# Side-chain preferences of a minibinder against LolB

A glutamine on a loop between two strands marks the binding site on LolB, an outer-membrane lipoprotein from Azoarcus sp. A 64-residue minibinder lays its three helices against this loop and the surrounding surface. Structures and outcomes alike come from computation, and no binding has been measured.

Target sequence: CATPTPRAERAVLREVSAQFFLGGRMSASDGNQGASGRIEWQHDTAGDEVTVYSPLGQIAARLISSPTGAELLTSDGQRYQAENAEALMPRVFGFGVPVSRLAHWVQAAPPPGAEVRELDAAGRPALVIDQGWRVDYLEYPDTRARTLPTRVEVSRGDARIRLIIDQWELLQ

Starting binder: MLTKEEKEKLKIYNDYVEEQKGFGGEDSIEAVKKSDKDSILFQMFKKFLEEREEFIKKLEERNQ

Computed backbone of the complex, before any changes:
Amino acid sequence: CATPTPRAERAVLREVSAQFFLGGRMSASDGNQGASGRIEWQHDTAGDEVTVYSPLGQIAARLISSPTGAELLTSDGQRYQAENAEALMPRVFGFGVPVSRLAHWVQAAPPPGAEVRELDAAGRPALVIDQGWRVDYLEYPDTRARTLPTRVEVSRGDARIRLIIDQWELLQ
Amino acid sequence: MLTKEEKEKLKIYNDYVEEQKGFGGEDSIEAVKKSDKDSILFQMFKKFLEEREEFIKKLEERNQ
């Protein structure tokens, strides 16, 4: 008898959206200390808007980026400016994060050059390696091959980000 | 006696602390409280811990 193979041998082609909204909880750790918050992320071709909320629902910080620059404003009135959103990531997380690649990773649509090292039974990415980052897809909402992930962990060295996504909107 | 709103708020505070222990471990909570790191996420967690302690203290004083 042939033994069933629980993992797919070929990836399903997945579209990447240039525009999306996601909401959920984000946790980050640098190996010594971790912290978390709720986030909302609006991504499109003009840039990114990320809002971080306290556990009680108050805005703690906002990041807005465009082709001409990026700005981060905190609830205590601190303002940080940079060339782009990636330059502000150490201020947010305490370590750098490649924002343009993260936009692909959260959709489970790895960009060119990324290695899809493992697939789940539906042909969806389970493990991706990209530019030294490890992306684990810990949960999808169902068994459909093209659904968006709901739990993603991104790591490199001691840096780790976990996203528990409870809201997805793909805008075309 | 705690009001419904106070019970809900206390649950939010306590759930958040427990979640952080699960992600960062025991030492990460104490390290955040003592840390001089200035990242937004660490400062938000530190501020939240301070707010929780103050909230609990006020509830204990009221019920004394």

Each trial mutates the parent sequence, meaning the best binder so far, and is judged against it.

## The strand edge and adjoining loops

Trial 1 introduces Y13F/Q20L/S28V. Binder Tyr13 rests on target Leu56, Gln20 contacts target Ala35 and hydrogen-bonds to Ser36, and binder Ser28 has no steady partner. The combination is predicted to be advantageous and becomes the parent sequence. Phe13 keeps the leucine contact, Leu20 covers target Gly34 and Ala35, and Val28 reaches target Gln33. Added nonpolar contact may help, though no mutation can be credited alone.

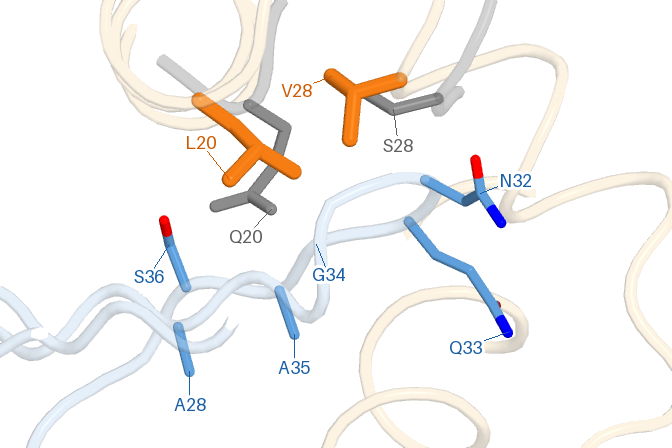
Q20L/S28V near target Gln33 to Ser36, with old side chains gray, new ones orange and target residues blue. The close-ups each come from a single predicted structure, whose polar contacts are dashed; the description keeps to bonds found in a majority of the models.

In trial 2, S39V/L41D alters binder Ser39, which grazes target Pro90 to Gly94, and binder Leu41, which nestles against target Met26, Val92 and Phe93 and shares a backbone hydrogen bond with Val92. The pair is predicted to be severely damaging, and no reliable binding arrangement emerges. Burying a carboxylate among hydrophobic residues is the likeliest cause.

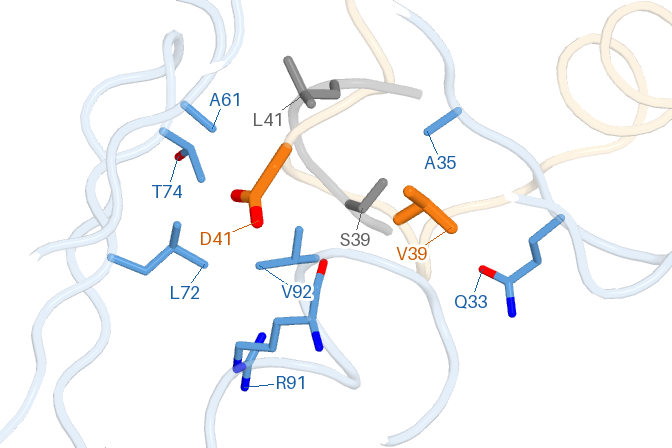
L41D/S39V, with the parent superposed, near target Ala35, Arg91 and Val92.

Trial 3 combines A31L/S35L/F42K/M44N. Binder Ala31, Ser35 and Phe42 all meet target Gln33, the phenylalanine also covering Asp30, Gly34 and Ala35, while binder Met44 lies on target Ser54 and Ala60. These mutations are predicted to be damaging. Both leucines and Asn44 retain their positions' partners, but Lys42 makes only a salt bridge to target Asp30, perhaps a poor exchange for broad aromatic contact.

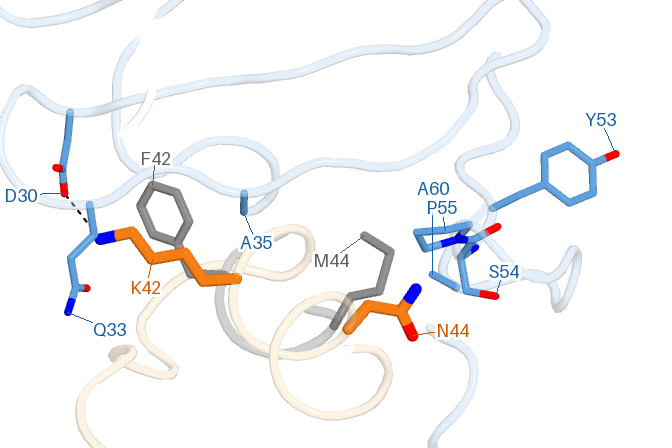
F42K/M44N beside target Asp30, Gln33, Ser54 and Ala60.

## The sheet face and the glutamine loop

Trial 4, F23E/V32Q/I40A, replaces three nonpolar binder residues. Phe23 spans target Ser27 to Ser29 and Arg160 to Arg162, Val32 meets target Gln33 and Gly34, and Ile40 sits against target Ala61, Leu72 and Thr74. The prediction is strongly damaging. Glu23 holds just a salt bridge to target Arg162, and Ala40 just a backbone hydrogen bond to target Arg91. Losing both patches probably outweighs the hydrogen bond Gln32 gains to target Gly34.

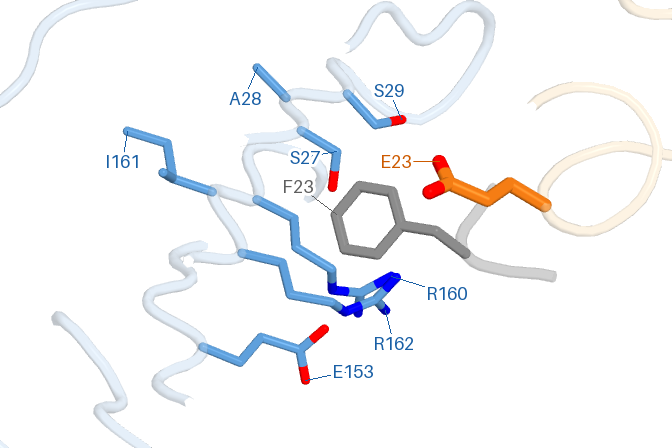
F23E over target Ser27 to Ser29 and Arg160 to Arg162.

In trial 5, D27K/V28S changes binder Asp27, which lacks a steady contact, and Val28, which leans on target Gln33. Predicted to be advantageous, the pair is carried forward. Lys27 only brushes target Asn32, while the restored Ser28 keeps the glutamine contact and adds a backbone hydrogen bond with target Gly34. The smaller residue may let the backbones approach, although the charge reversal could also contribute.

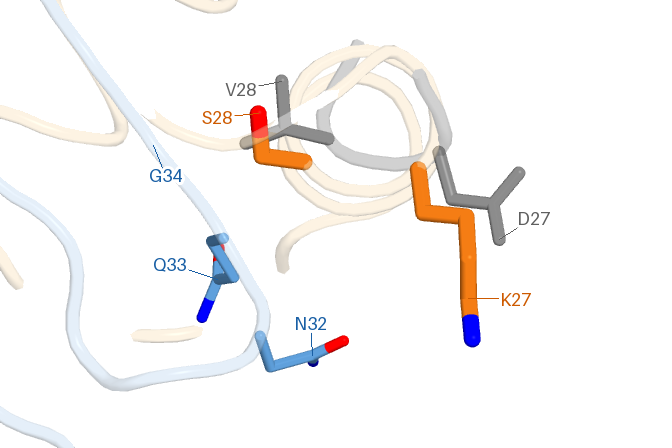
V28S/D27K beside target Asn32, Gln33 and Gly34.

Trial 6 makes D15Y/Y16D/V32T/L41R. In the binder, Asp15 skims target Arg25, Tyr16 covers target Arg25, Ser36, Gly37 and Pro55, Val32 meets target Gln33, and Leu41 contacts target Met26, Ala35 and Phe93. The set is predicted to be severely damaging, leaving no dependable model of the complex. As in trial 2, charge at position 41 is the chief suspect, though neither trial isolates it.

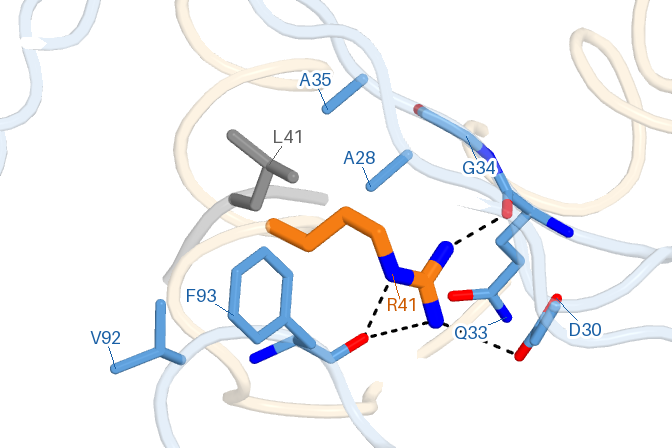
L41R near target Ala28, Ala35, Val92 and Phe93.

## The first helix along the strands

Trial 7 applies L20Q/V32L, where binder Leu20 lies on target Gly34 and Ala35 and binder Val32 on target Gln33. A strongly damaging effect is predicted. Gln20 hydrogen-bonds to target Gly34 and Ser36, Leu32 scarcely reaches the glutamine loop, and binder Tyr16 and Phe23 each lose some contact. The first helix may be seated less snugly in this variant.

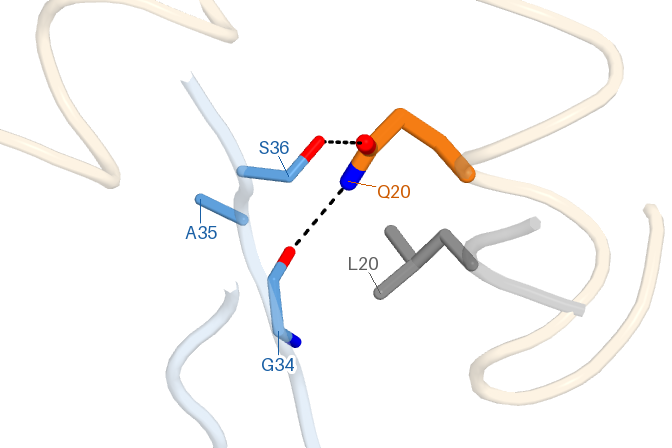
L20Q against target Gly34, Ala35 and Ser36.

Trial 8, Y16T/V32L, pairs that valine mutation with removal of the binder ring covering target Arg25, Ser36, Gly37 and Pro55. This is predicted to be tolerated, with no net change, and the parent sequence stays. Thr16 touches only target Pro55, and Leu32 rests on target Gln33. The ring thus seems dispensable, and V32L alone is unlikely to explain trial 7.

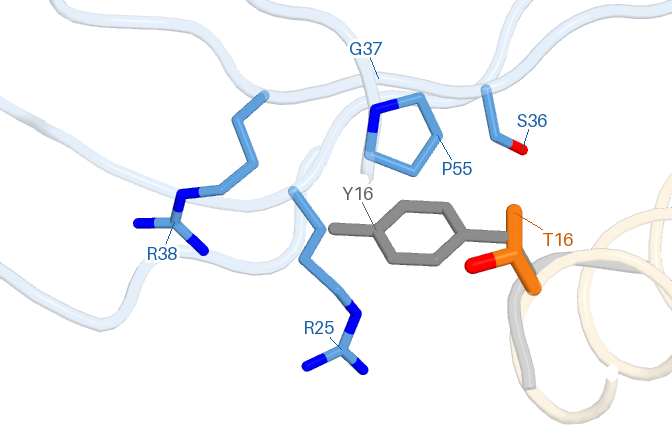
Y16T near target Arg25, Ser36, Gly37 and Pro55.

In trial 9, Y16F/E19D/D38K/M44A changes the same tyrosine and three other binder residues. Glu19 grazes target Ser27 and Ile164, Asp38 forms a salt bridge with target Arg91, and Met44 lies on target Ser54 and Ala60. Together they are predicted to be damaging. Phe16 preserves the ring contacts and Asp19 pairs with target Arg162, but Lys38 and Ala44 nearly lose touch with the target, which plausibly outweighs the gain.

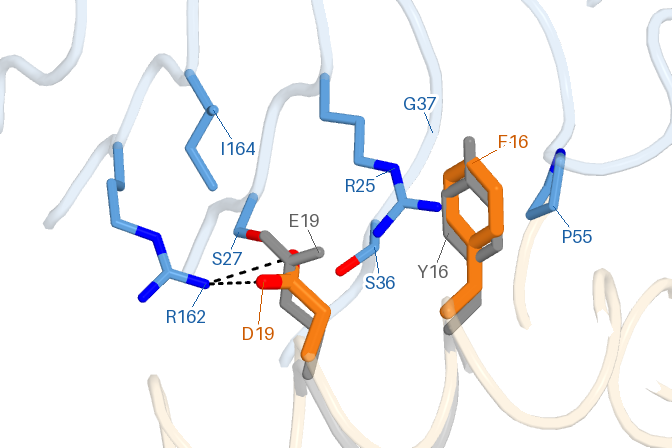
Y16F/E19D among target Arg25, Ser27, Pro55 and Arg162.

Trial 10 tests Y16E/K27D/L41F. Besides the tyrosine, it replaces binder Lys27, at the fringe of target Asn32, and binder Leu41, against target Met26, Ala35 and Phe93. The variant is predicted to be tolerated, about level with the parent sequence, and is not retained. Glu16 forms a salt bridge with target Arg25, while Phe41 keeps the backbone bond and extends to target Ala28, Gly37 and Val52. This pocket apparently accepts a larger residue that remains hydrophobic.

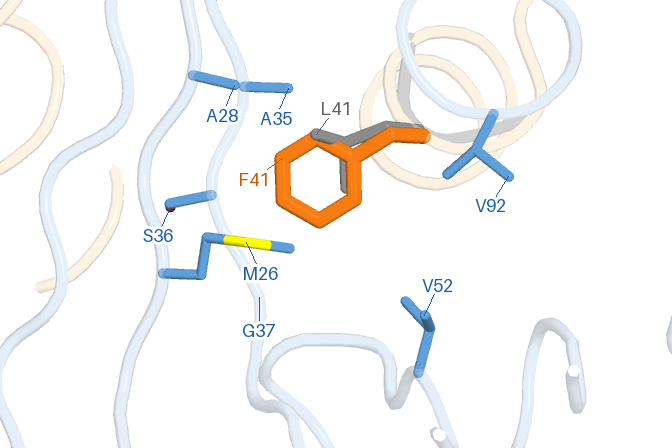
L41F among target Met26, Ala35, Val52 and Val92.

## The proline loop and the flanks of the site

Trial 11 introduces S28Y/D38Y/M44Y/F48I. Binder Ser28 and Asp38 bond to target Gly34 and Arg91 respectively, Met44 meets target Ser54 and Ala60, and Phe48 covers target Pro55 and Leu56. The outcome is predicted to be heavily damaging. The binder shifts, with Tyr28 hydrogen-bonding to target Ala28 and Ala35 and Tyr44 to target Gln58, while Tyr38 forfeits the salt bridge and Ile48 leaves target Leu56. The added bulk may not fit the original arrangement.

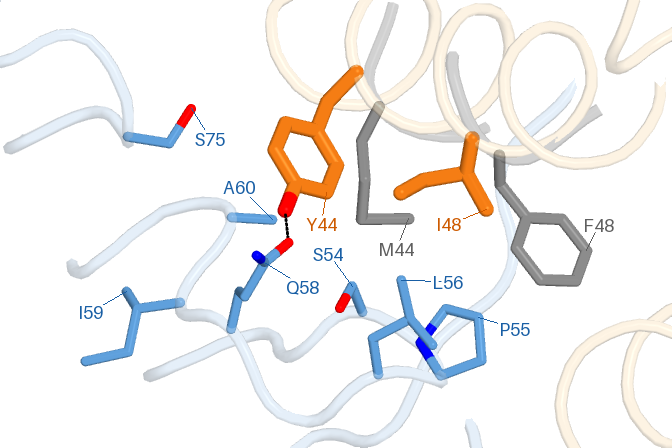
M44Y/F48I near target Ser54, Pro55, Gln58 and Ala60.

In trial 12, G24S/S28I/M44A alters binder Gly24, which skims target Arg160, along with Ser28 on target Gln33 and Gly34 and Met44 on target Ser54 and Ala60. It is predicted to be damaging. Ser24 adds little, Ile28 keeps contact but lacks the backbone bond, and Ala44 hardly reaches the target. M44A also appears in trial 9, suggesting that the methionine's length matters.

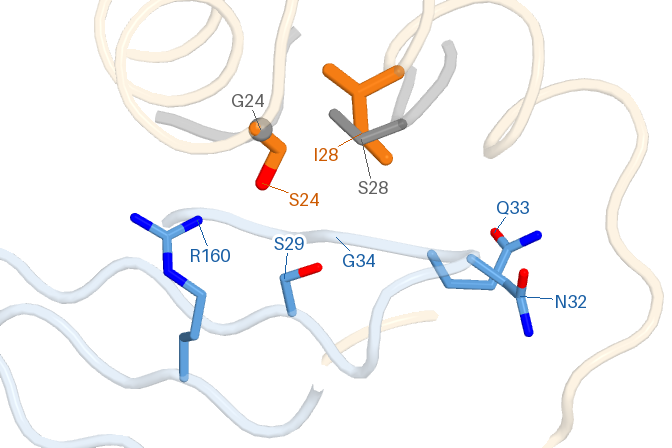
S28I/G24S beside target Ser29, Gln33, Gly34 and Arg160.

Trial 13 makes F23H/S39E/F42N. Binder Phe23 bridges the target strands carrying Ser27 and Arg160, Ser39 hydrogen-bonds to target Val92, and Phe42 lies across target Asp30 and Gln33 to Ala35. These mutations are predicted to be severely damaging. His23 forms hydrogen bonds but loses target Ile161 and Arg162, Glu39 bonds to target Gln33, and Asn42 touches only that glutamine. Polar contacts seem to substitute poorly for the two phenyl rings.

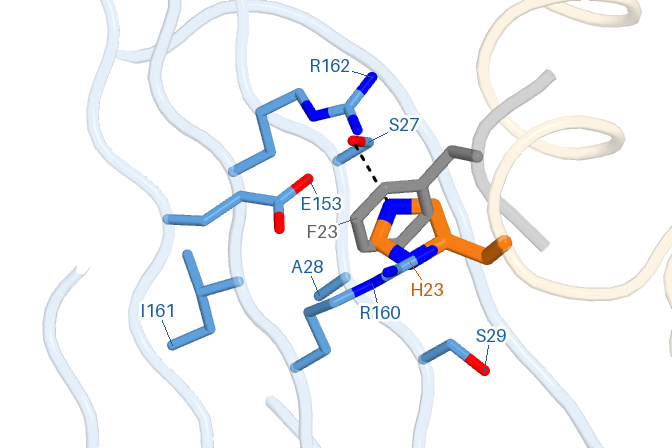
F23H over target Ser27, Ala28, Ser29 and Arg160.

Trial 14, I12Y/Y16L/F45W/F48Y, changes four binder residues that all touch target Pro55, with Ile12 and Phe48 also meeting target Leu56. The prediction is strongly damaging. Tyr12 hydrogen-bonds to the proline's backbone, Leu16 keeps most of its position's partners, and Trp45 and Tyr48 keep all of theirs. Binder positions 9 and 12 lose target Leu56, and Ser28 loses its bond to target Gly34. Crowding is possible, but the contacts do not explain so large an effect.

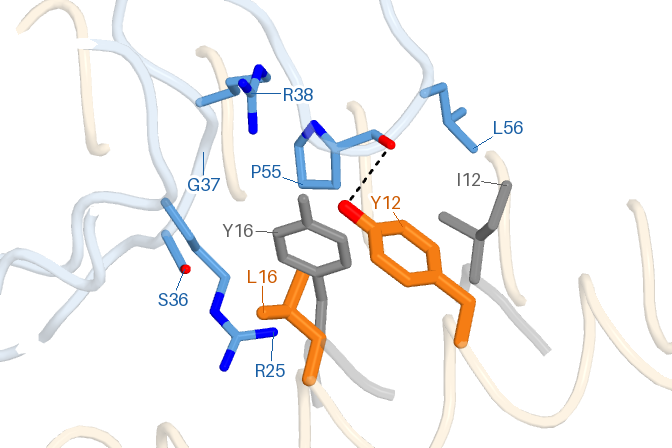
Y16L/I12Y near target Arg25, Ser36, Pro55 and Leu56.

In trial 15, E19Y/S39Y/F48V replaces binder Glu19, marginally touching target Ser27 and Ile164; Ser39, bonded to target Val92; and Phe48, on target Pro55 and Leu56. The trio is predicted to be heavily damaging. Tyr19 hydrogen-bonds to target Ser27 and Arg162, and Tyr39 to target Asp30, yet Val48 misses target Leu56 and binder Tyr16 and Leu20 shed contacts. The new bonds may come at the expense of existing packing.

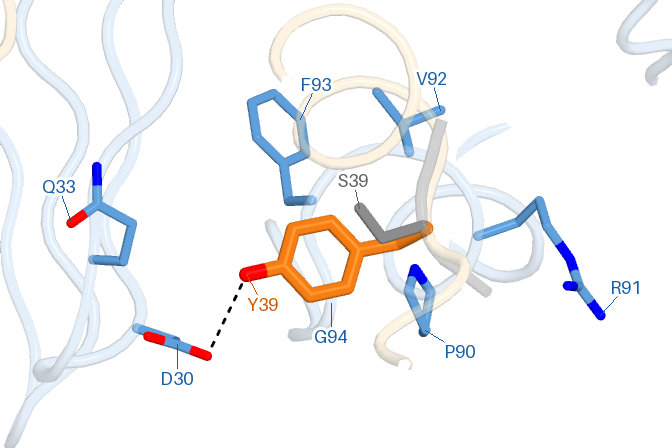
S39Y beside target Asp30, Val92, Phe93 and Gly94.

## The strand edge and the periphery

Trial 16 combines L20Q/V32L/K37S/K58E. Binder Leu20 lies on target Gly34 and Ala35, Val32 meets target Gln33, Lys37 pairs with target Asp30, and Lys58 has no steady contact. The set is predicted to be slightly advantageous and becomes the parent sequence. Gln20 keeps the leucine's contacts while hydrogen-bonding to target Ala35 and Ser36, Leu32 rests on target Gln33, and Ser37 gives up the salt bridge. Only K37S/K58E separates this variant from trial 7, and the contacts do not reveal why that pair matters so much.

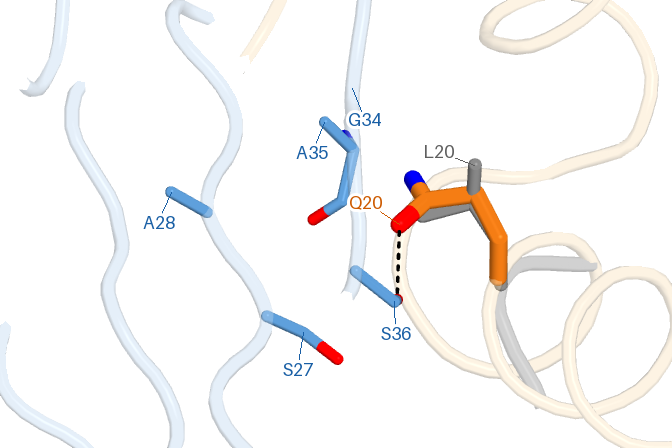
L20Q alongside target Gly34, Ala35 and Ser36.

Trial 17, E8K/K9L, changes binder Glu8, without a steady partner, and Lys9, which leans on target Leu56. Both together are predicted to be tolerated, making no appreciable difference, and the parent sequence is kept. Leu9 meets the same leucine, so an aliphatic stretch from either side chain probably suffices.

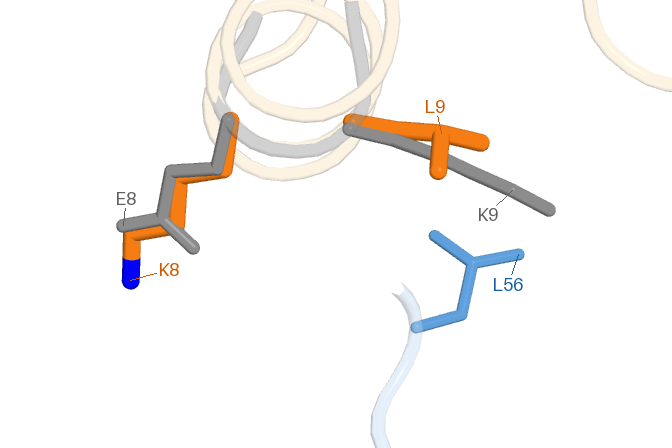
K9L/E8K beside target Leu56.

## What the LolB surface favors

The best design is that of trial 16, which differs from the start by Y13F/D27K/V32L/K37S/K58E. It is predicted to bind far better than the starting binder, through a confidently modelled interface.

Final binder: MLTKEEKEKLKIFNDYVEEQKGFGGEKSIEALKKSDSDSILFQMFKKFLEEREEFIKELEERNQ

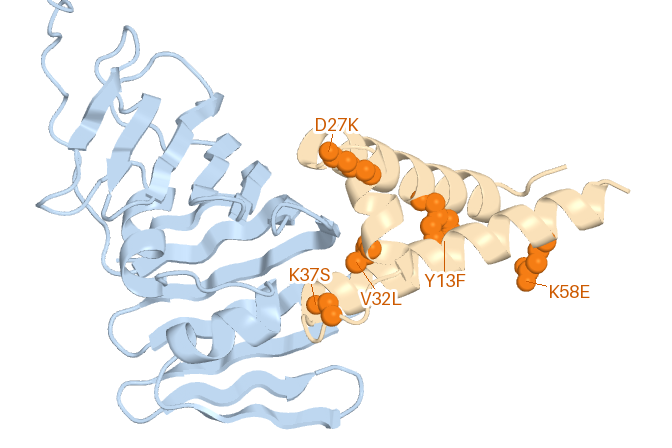
The final complex, with LolB pale blue, the binder pale orange and side chains that differ from the start as orange spheres.

The predictions favor a hydrophobic core, although the grouped mutations make each assignment an inference. Binder Ile40 and Leu41 pair their backbones with target Arg91 and Val92, and position 41 suits leucine or phenylalanine. Binder Phe23 covers the sheet face, Phe42 the glutamine loop and Met44 target Ser54 and Ala60, while binder Ile12, Phe45 and Phe48 surround target Pro55.

Around this core, the models favor a small serine at binder position 28 and, in the right sequence context, glutamine at 20, whereas positions 9 and 16 allow some variety. They disfavor charge at 41, polar replacements at 23 and 42, shortening at 40, 44 or 48, and several bulky additions at once. New hydrogen bonds and salt bridges are seldom predicted to repay the loss of nonpolar packing.